Scientist: The target is a tetratricopeptide repeat protein: MKTDPNNDIVKLCAQGMNLEGEGKNEEALKLFQQAWNLATNAKEKFIAAHYVARQQKNVSDKLKWDETALNLALEINEDDIKGTYPSLYLNIGKCYEDLNDLDKAKKHYQLALSYTGFLSNDGYGEMIKSGIENGINRVTE

The starting nanobody, numbered sequentially along its chain, is: QLQLVESGGGLVQAGGSMRLSCAASRNIRYYETGWHRQAPGKQRELVAKIFDGSTNYADSVKGRFTISRDNTKNTVYLQMNSLKVEDTAVYYCAAENWLLNLEYWGQGTQVTVSS

Predicted starting complex, target first:
Amino acid sequence: MKTDPNNDIVKLCAQGMNLEGEGKNEEALKLFQQAWNLATNAKEKFIAAHYVARQQKNVSDKLKWDETALNLALEINEDDIKGTYPSLYLNIGKCYEDLNDLDKAKKHYQLALSYTGFLSNDGYGEMIKSGIENGINRVTE
Amino acid sequence: QLQLVESGGGLVQAGGSMRLSCAASRNIRYYETGWHRQAPGKQRELVAKIFDGSTNYADSVKGRFTISRDNTKNTVYLQMNSLKVEDTAVYYCAAENWLLNLEYWGQGTQVTVSS
């Protein structure tokens, strides 16, 4: 998925990442929430929801935001959007595992695995594949 | 703003070893980080990349170079063994985020391998 570095939502999320790097997670969340509130299309909302989810301390709230991000990604009609599905399902699977719903965790990890063919053959793609395989192993043992 | 500073470069004999360090001014947990190099008159090329424990290497350095990252020290390392004259280049540290299309680069450190 290609993003425009001049887009206002992208800029807010980038500023929030800078705050994360300073250890200012509460301030980062405020910028990510601002990005969510200002977003006007599915792509902008998807980007913002991803970063809001990352800063949630409560797993149930994180799950709600990760599911929001997935539902938005499913609405986006761009060829490269499916490359985001493995990480989206992985994140949701991890939330269900943390909530001790191992059946739903396994289902989401298996969905993540089914979309790994859309990952690029690089370090990011291999990290996601490894995370999915590890998640499946944790919930089947 | 994220800043990257490379160190550890210099002159080394062929067959020797060298370790490069890249100090980040902020936590780099959520960044893909790595090393690129540019020899005189050539295009900059990827050497090694690391994200969350997963690594990727250029074919020309596989088995000789090892990338690692210490998130508690916000530092990325490149251990270079069995150095060859063709490894001579300016080595740059980079931090990237693919979703936001962010790129941050260090100033570079010279590595010179003498025959």

Colleague: All structures and outcomes here are computed predictions, with no experimental check.

Scientist: The first trial is Phe51Trp in the binder's CDR2, where phenylalanine rests against target Tyr124 and Met127. What happens?

Colleague: Predicted affinity falls. The variant cannot be placed reliably on the target, so I can only infer that the larger double ring fits poorly here.

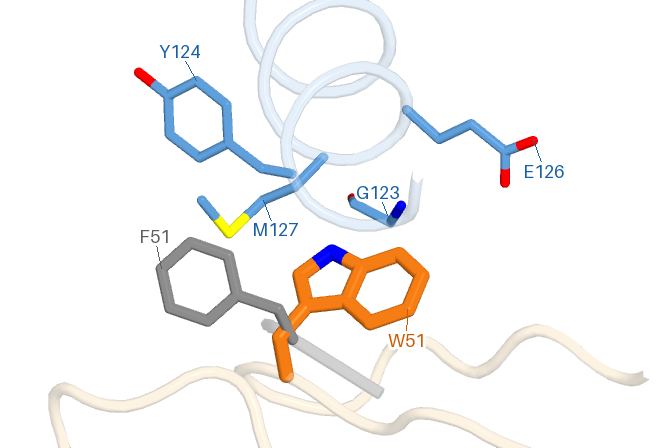
Phe51Trp is shown with the old side chain in gray, the new one in orange, and target residues, including Tyr124 and Met127, in blue. Only one of the repeated predictions is pictured each time, with dashes for its possible hydrogen bonds; the text counts only contacts that most of the models share.

Scientist: What about Asn101Tyr in CDR3? The asparagine only grazes target Thr3.

Colleague: It ranks worse than the starting design. No dependable binding arrangement emerges, and the contacts don't explain the loss. A residue with little contact is not necessarily free to change.

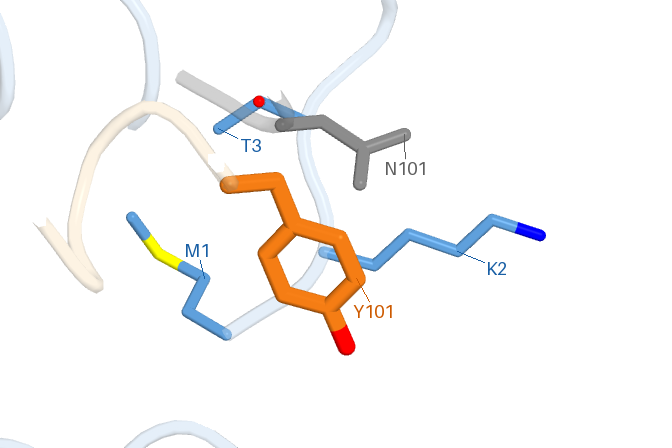
Asn101Tyr is shown with target Met1, Lys2 and Thr3.

Scientist: Back at the binder ring beside target Tyr124 and Met127, how does Phe51Tyr fare?

Colleague: Predicted affinity rises, and this becomes the working design. The tyrosine keeps only the Met127 contact, but binder Glu32 now reaches both target residues, and binder Lys49 reaches Met127. Binder Ser54 and Leu102 lose touch with target Met127 and Ala14, respectively. The hydroxyl adds polarity with little bulk and may favor a slightly different seating.

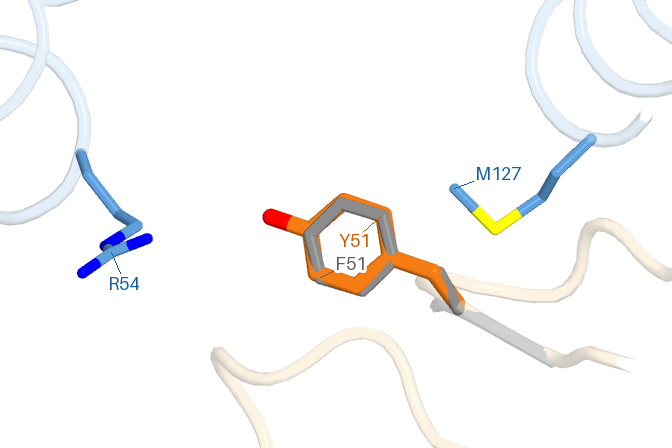
Phe51Tyr is shown with target Arg54 and Met127, with the old binder laid onto the new pose.

Scientist: In CDR3, Trp98 lies against target Thr84 and Tyr124. What does Trp98Pro do?

Colleague: Predicted binding is much weaker, and the binder's placement becomes uncertain. Proline removes a broad aromatic surface and restricts the backbone, and either could be responsible.

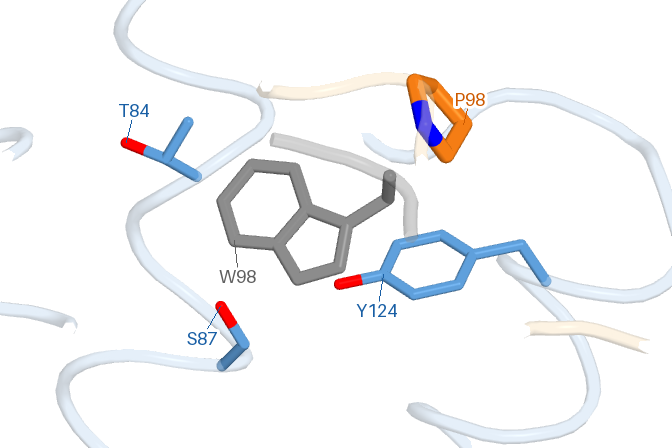
Trp98Pro appears with target Thr84, Ser87 and Tyr124.

Scientist: Next is Asn27Phe/Tyr51Trp. In CDR1, Asn27 touches target Gly21, with a hydrogen bond between their backbones, while binder Tyr51 meets target Met127.

Colleague: The pair ranks worse than the working design and gives no trustworthy pose. Tryptophan at 51 is already unfavorable alone, so we can't tell what the phenylalanine contributes.

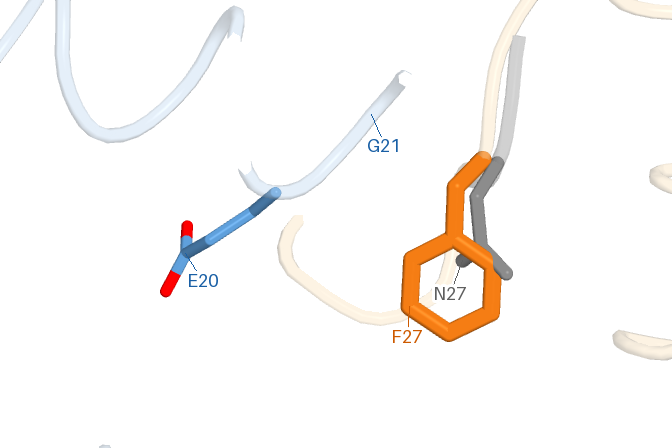
Asn27Phe is shown with target Glu20 and Gly21, with the variant laid onto the earlier design's pose.

Scientist: And Trp98Ile, which swaps the ring next to target Thr84 and Tyr124 for a branched hydrophobic side chain?

Colleague: Predicted affinity falls sharply, with no reliable structure to inspect. Isoleucine lacks proline's backbone ring yet also costs a great deal, which suggests that tryptophan's large, flat surface is what matters.

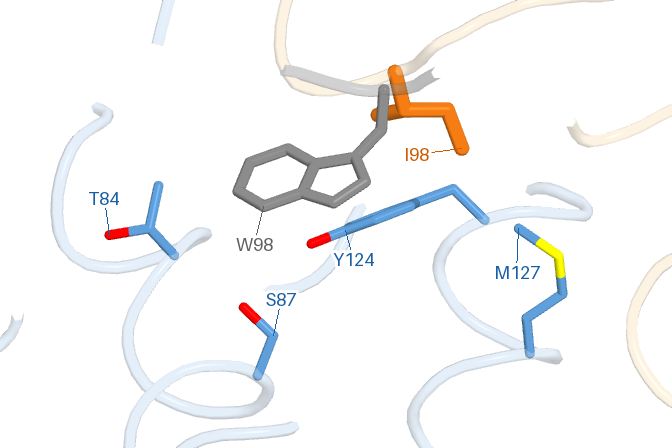
Trp98Ile appears with target Thr84, Ser87, Tyr124 and Met127.

Scientist: Tyr31Thr/Tyr51Glu changes two binder rings: Tyr31 in CDR1, against target Met17, and Tyr51, against target Met127. How does that rank?

Colleague: Far worse, and the binding geometry is unresolved. Aromatic rings pair well with methionine's polarizable side chain, and a small polar or charged group is probably a poor substitute. The trial doesn't separate the two mutations.

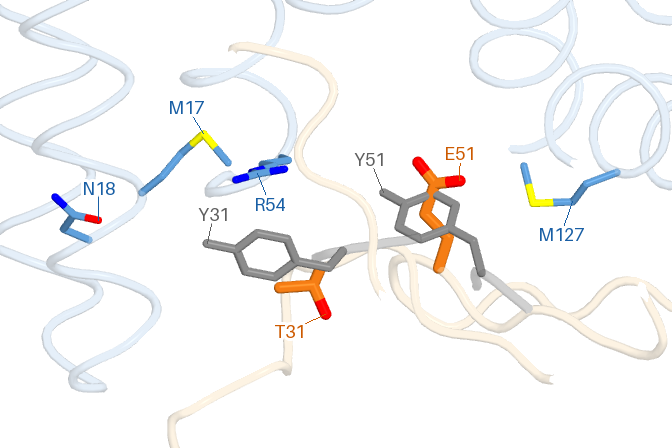
Tyr31Thr/Tyr51Glu is shown with target Met17, Asn18, Arg54 and Met127.

Scientist: What about Leu100Ile? This CDR3 leucine sits among target Val10, Cys13, Ala14, Met17 and Tyr51.

Colleague: Predicted affinity is essentially unchanged, so the working design keeps leucine. Isoleucine touches the same residues except Met17. Binder Leu99 gains target Phe46 but loses its backbone hydrogen bond to target Thr3, and binder Leu102 regains target Ala14. This hydrophobic patch seems to accept either shape.

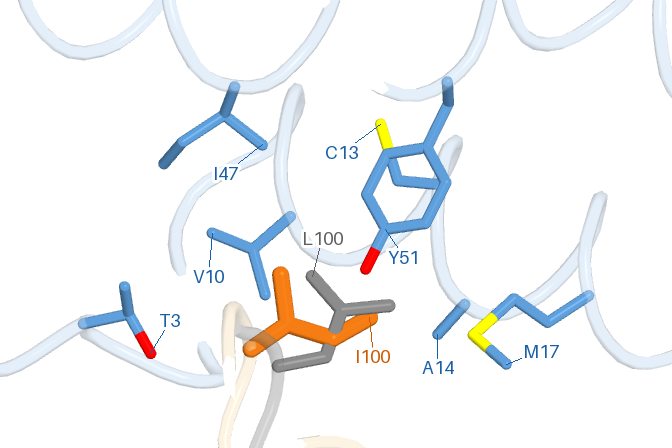
Leu100Ile is shown with target residues including Val10, Cys13, Ala14, Met17 and Tyr51.

Scientist: Asn97 in CDR3 contacts target Met17 and hydrogen bonds to target Tyr51. What comes of Asn97Arg?

Colleague: It is expected to hurt badly. The complex is too uncertain to read, but a long, charged side chain may be hard to fit where a compact, neutral one sits.

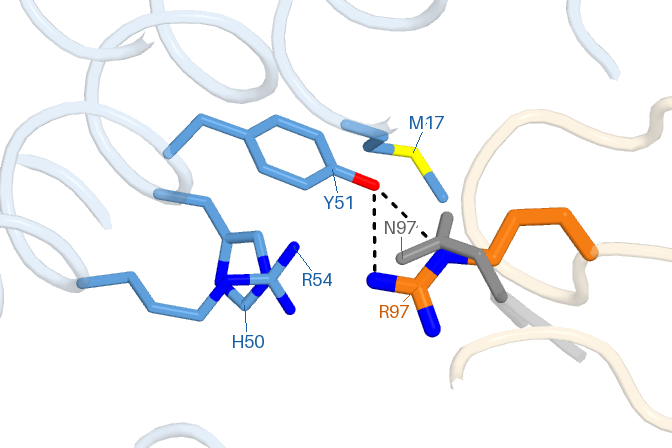
Asn97Arg appears with target Met17, His50, Tyr51 and Arg54.

Scientist: Then Tyr30Leu in CDR1, where the tyrosine lies along target Glu20 and Arg54?

Colleague: Predicted binding is far weaker, without a credible pose. Tyrosine offers a flat face to arginine and a hydroxyl compatible with charged surroundings. Leucine has neither, which may explain the loss.

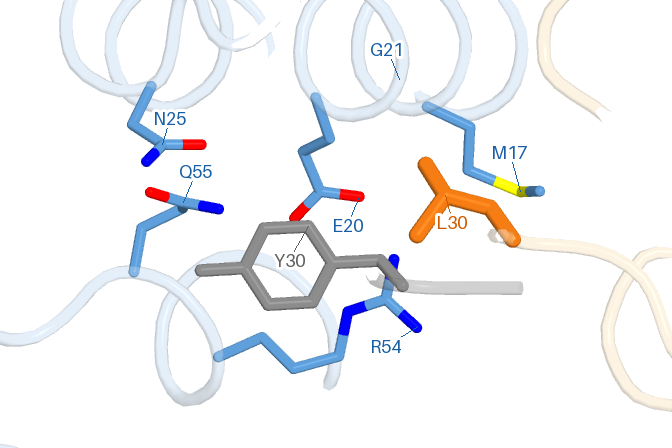
Tyr30Leu is shown with target residues including Glu20 and Arg54.

Scientist: In the working design's CDR3, Leu99 touches target Ile47, His50 and Tyr51, and its backbone hydrogen bonds to target Thr3. How does Leu99Gly do?

Colleague: It ranks much worse, and the binder has no well-defined position. Removing the side chain probably leaves hydrophobic surface uncovered, and glycine may also loosen the loop.

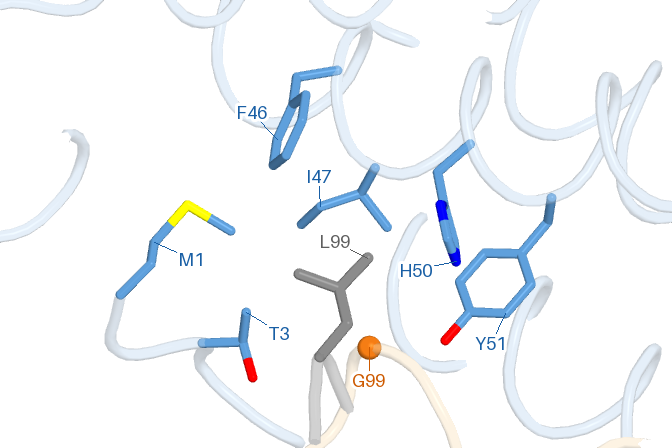
Leu99Gly is laid onto the earlier design's pose, with target residues including Thr3, Ile47, His50 and Tyr51.

Scientist: Now Tyr30Asp/Asn56Asp. Binder Tyr30 meets target Glu20 and Arg54, while Asn56 in CDR2 meets target Glu126 and Met127.

Colleague: Predicted affinity falls, and the pose shifts. Asp30 touches target Met17 and forms a salt bridge with Arg54, but sits near the negative Glu20. Asp56 only brushes target Asn121. Binder Glu32 also approaches target Asp122, and binder Asn27 loses its backbone bond to target Gly21. Repulsion and lost packing may outweigh the salt bridge, though neither mutation can be blamed alone.

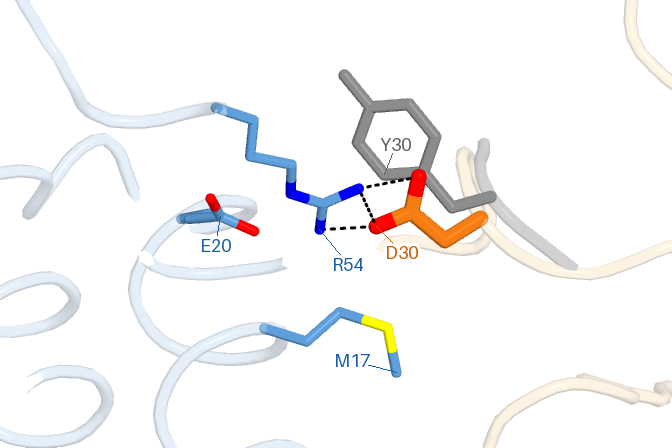
Tyr30Asp is shown with target Met17, Glu20 and Arg54, with the old binder laid onto the new pose.

Scientist: What does Tyr31Met do at the binder's contact with target Met17?

Colleague: Predicted affinity falls steeply, and no clear pose remains. Since this is a single mutation, it suggests that a flexible hydrophobic chain cannot stand in for the tyrosine ring.

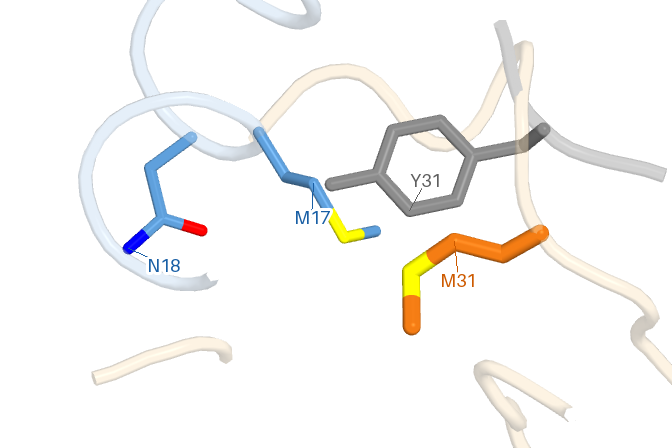
Tyr31Met appears with target Met17 and Asn18.

Scientist: And Leu99Val, at the binder leucine against target Ile47, His50 and Tyr51?

Colleague: That is expected to hurt a great deal. The new contacts can't be assigned with confidence. Valine is shorter and branches next to the backbone, so it may not reach the surface that leucine covers.

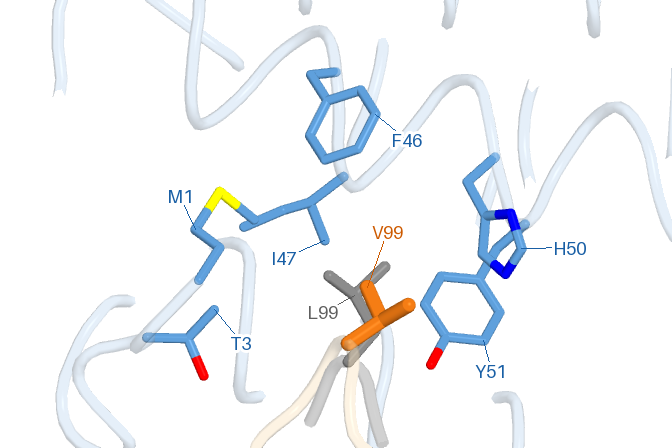
Leu99Val is shown with target residues including Ile47, His50 and Tyr51.

Scientist: Asn56Phe puts a ring where the binder's asparagine touches target Glu126 and Met127. What is the result?

Colleague: Predicted binding is much stronger, and Phe56 joins Tyr51 in the working design. The new ring lies against target Gly123 and Glu126. Glycine leaves the helix backbone accessible, and a flat ring may cover that surface better than a small amide does.

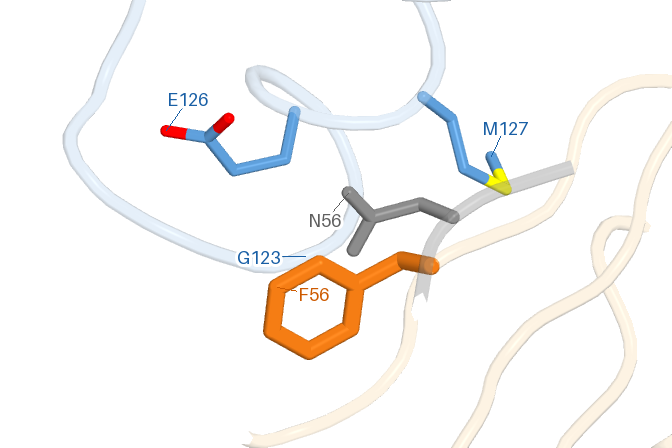
Asn56Phe appears with target Gly123, Glu126 and Met127.

Scientist: Binder Leu99 now contacts target Met1, His50 and Tyr51, still with its backbone bond to target Thr3. What about Leu99Phe?

Colleague: It ranks worse. Phenylalanine keeps all of those and adds target Phe46 and Ile47, so the contacts don't explain the result. Taken with glycine and valine, it suggests that leucine's size and shape suit the site, and that extra bulk costs less than too little.

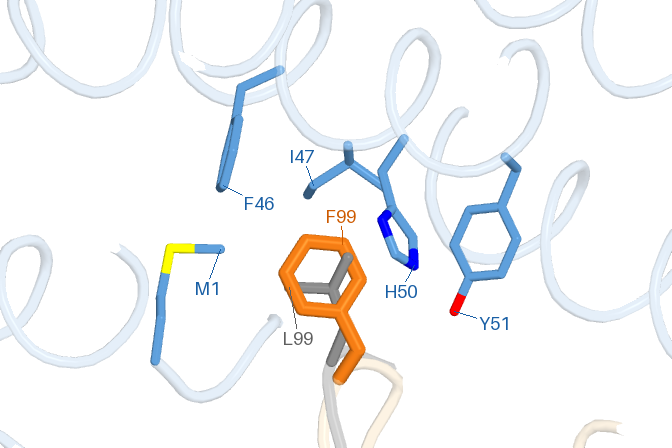
Leu99Phe is shown with target Met1, Phe46, Ile47, His50 and Tyr51.

Scientist: How does Arg26Thr/Asn97Thr fare? In CDR1, Arg26 touches target Gly21 and forms a salt bridge with target Glu22. Binder Asn97 contacts target Met17 and hydrogen bonds to target Tyr51.

Colleague: The pair is expected to help, and both enter the working design. Thr26 keeps the Gly21 contact and Thr97 keeps Met17, while the salt bridge and hydrogen bond disappear. Binder Tyr51 gains target Gly123 and Tyr124. Binder Glu32 and Lys49 leave target Met127, Glu32 nears target Asp122, and binder Phe56 leaves Gly123. The compact threonines may let the loops settle better, but the contacts give no clear reason, and neither mutation can take sole credit.

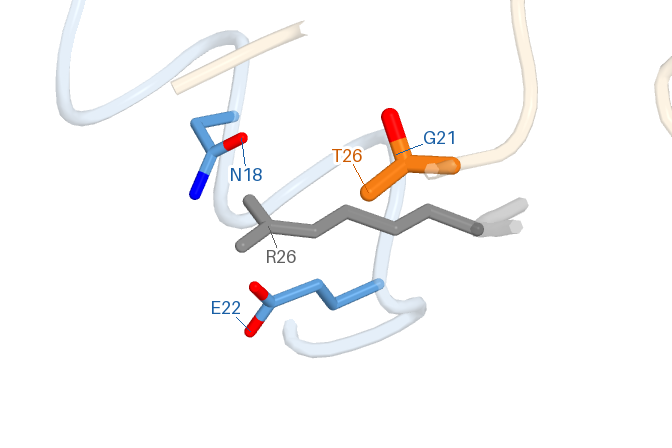
Arg26Thr appears with target Asn18, Gly21 and Glu22.

Scientist: What about Tyr30Asn, a neutral amide in place of the binder ring beside target Glu20 and Arg54?

Colleague: Predicted binding is weaker. Asn30 touches target Met17 and hydrogen bonds to its backbone and to Glu20, but doesn't contact Arg54. Binder Arg29 gains target Gly21, and binder Tyr31 bonds to target Asn18. Meanwhile, Gly21 loses its contact with binder Thr26 and its backbone bond to binder Asn27. The new hydrogen bonds apparently don't make up for the ring and the loop's earlier fit.

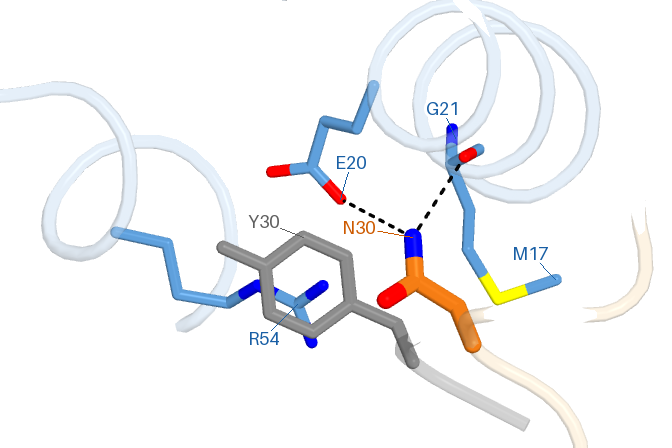
Tyr30Asn is shown with target Met17, Glu20, Gly21 and Arg54.

Scientist: Which design is best overall?

Colleague: The one carrying Arg26Thr/Phe51Tyr/Asn56Phe/Asn97Thr. It ranks far better than the start, and its interface is predicted with moderate confidence. Its sequence is: QLQLVESGGGLVQAGGSMRLSCAASTNIRYYETGWHRQAPGKQRELVAKIYDGSTFYADSVKGRFTISRDNTKNTVYLQMNSLKVEDTAVYYCAAETWLLNLEYWGQGTQVTVSS

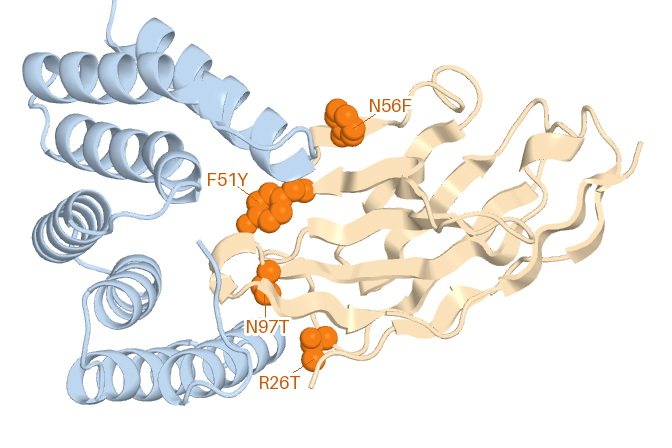
The final complex shows the target in pale blue and the binder in pale orange, with side chains that differ from the start as orange spheres.

Scientist: So what does this target want from a binder?

Colleague: The predictions favor aromatic rings around a hydrophobic CDR3. In CDR1, that means Tyr30 against target Glu20 and Arg54, and Tyr31 against target Met17, with the backbone of binder Asn27 bonded to target Gly21. In CDR2, they favor tyrosine at 51, over target Gly123, Tyr124 and Met127, and phenylalanine at 56, which gives the largest predicted gain and ends up against target Asn121 and Asp122.

In CDR3, they favor Trp98 against target Thr84, and Leu99 against target Phe46, Ile47 and His50. Either leucine or isoleucine at 100 covers target Val10, Cys13, Ala14 and Tyr51. Threonines at binder positions 26 and 97 are favored as a pair.

The predictions argue against removing the binder's rings at 30, 31 or 98, shrinking or enlarging Leu99, and placing tryptophan at 51, arginine at 97 or tyrosine at 101. Adding acidic residues near the target's own also looks unfavorable, though that evidence comes only from paired mutations. An extra contact, hydrogen bond or salt bridge does not by itself mean stronger predicted binding here, where side chain shape appears to matter more.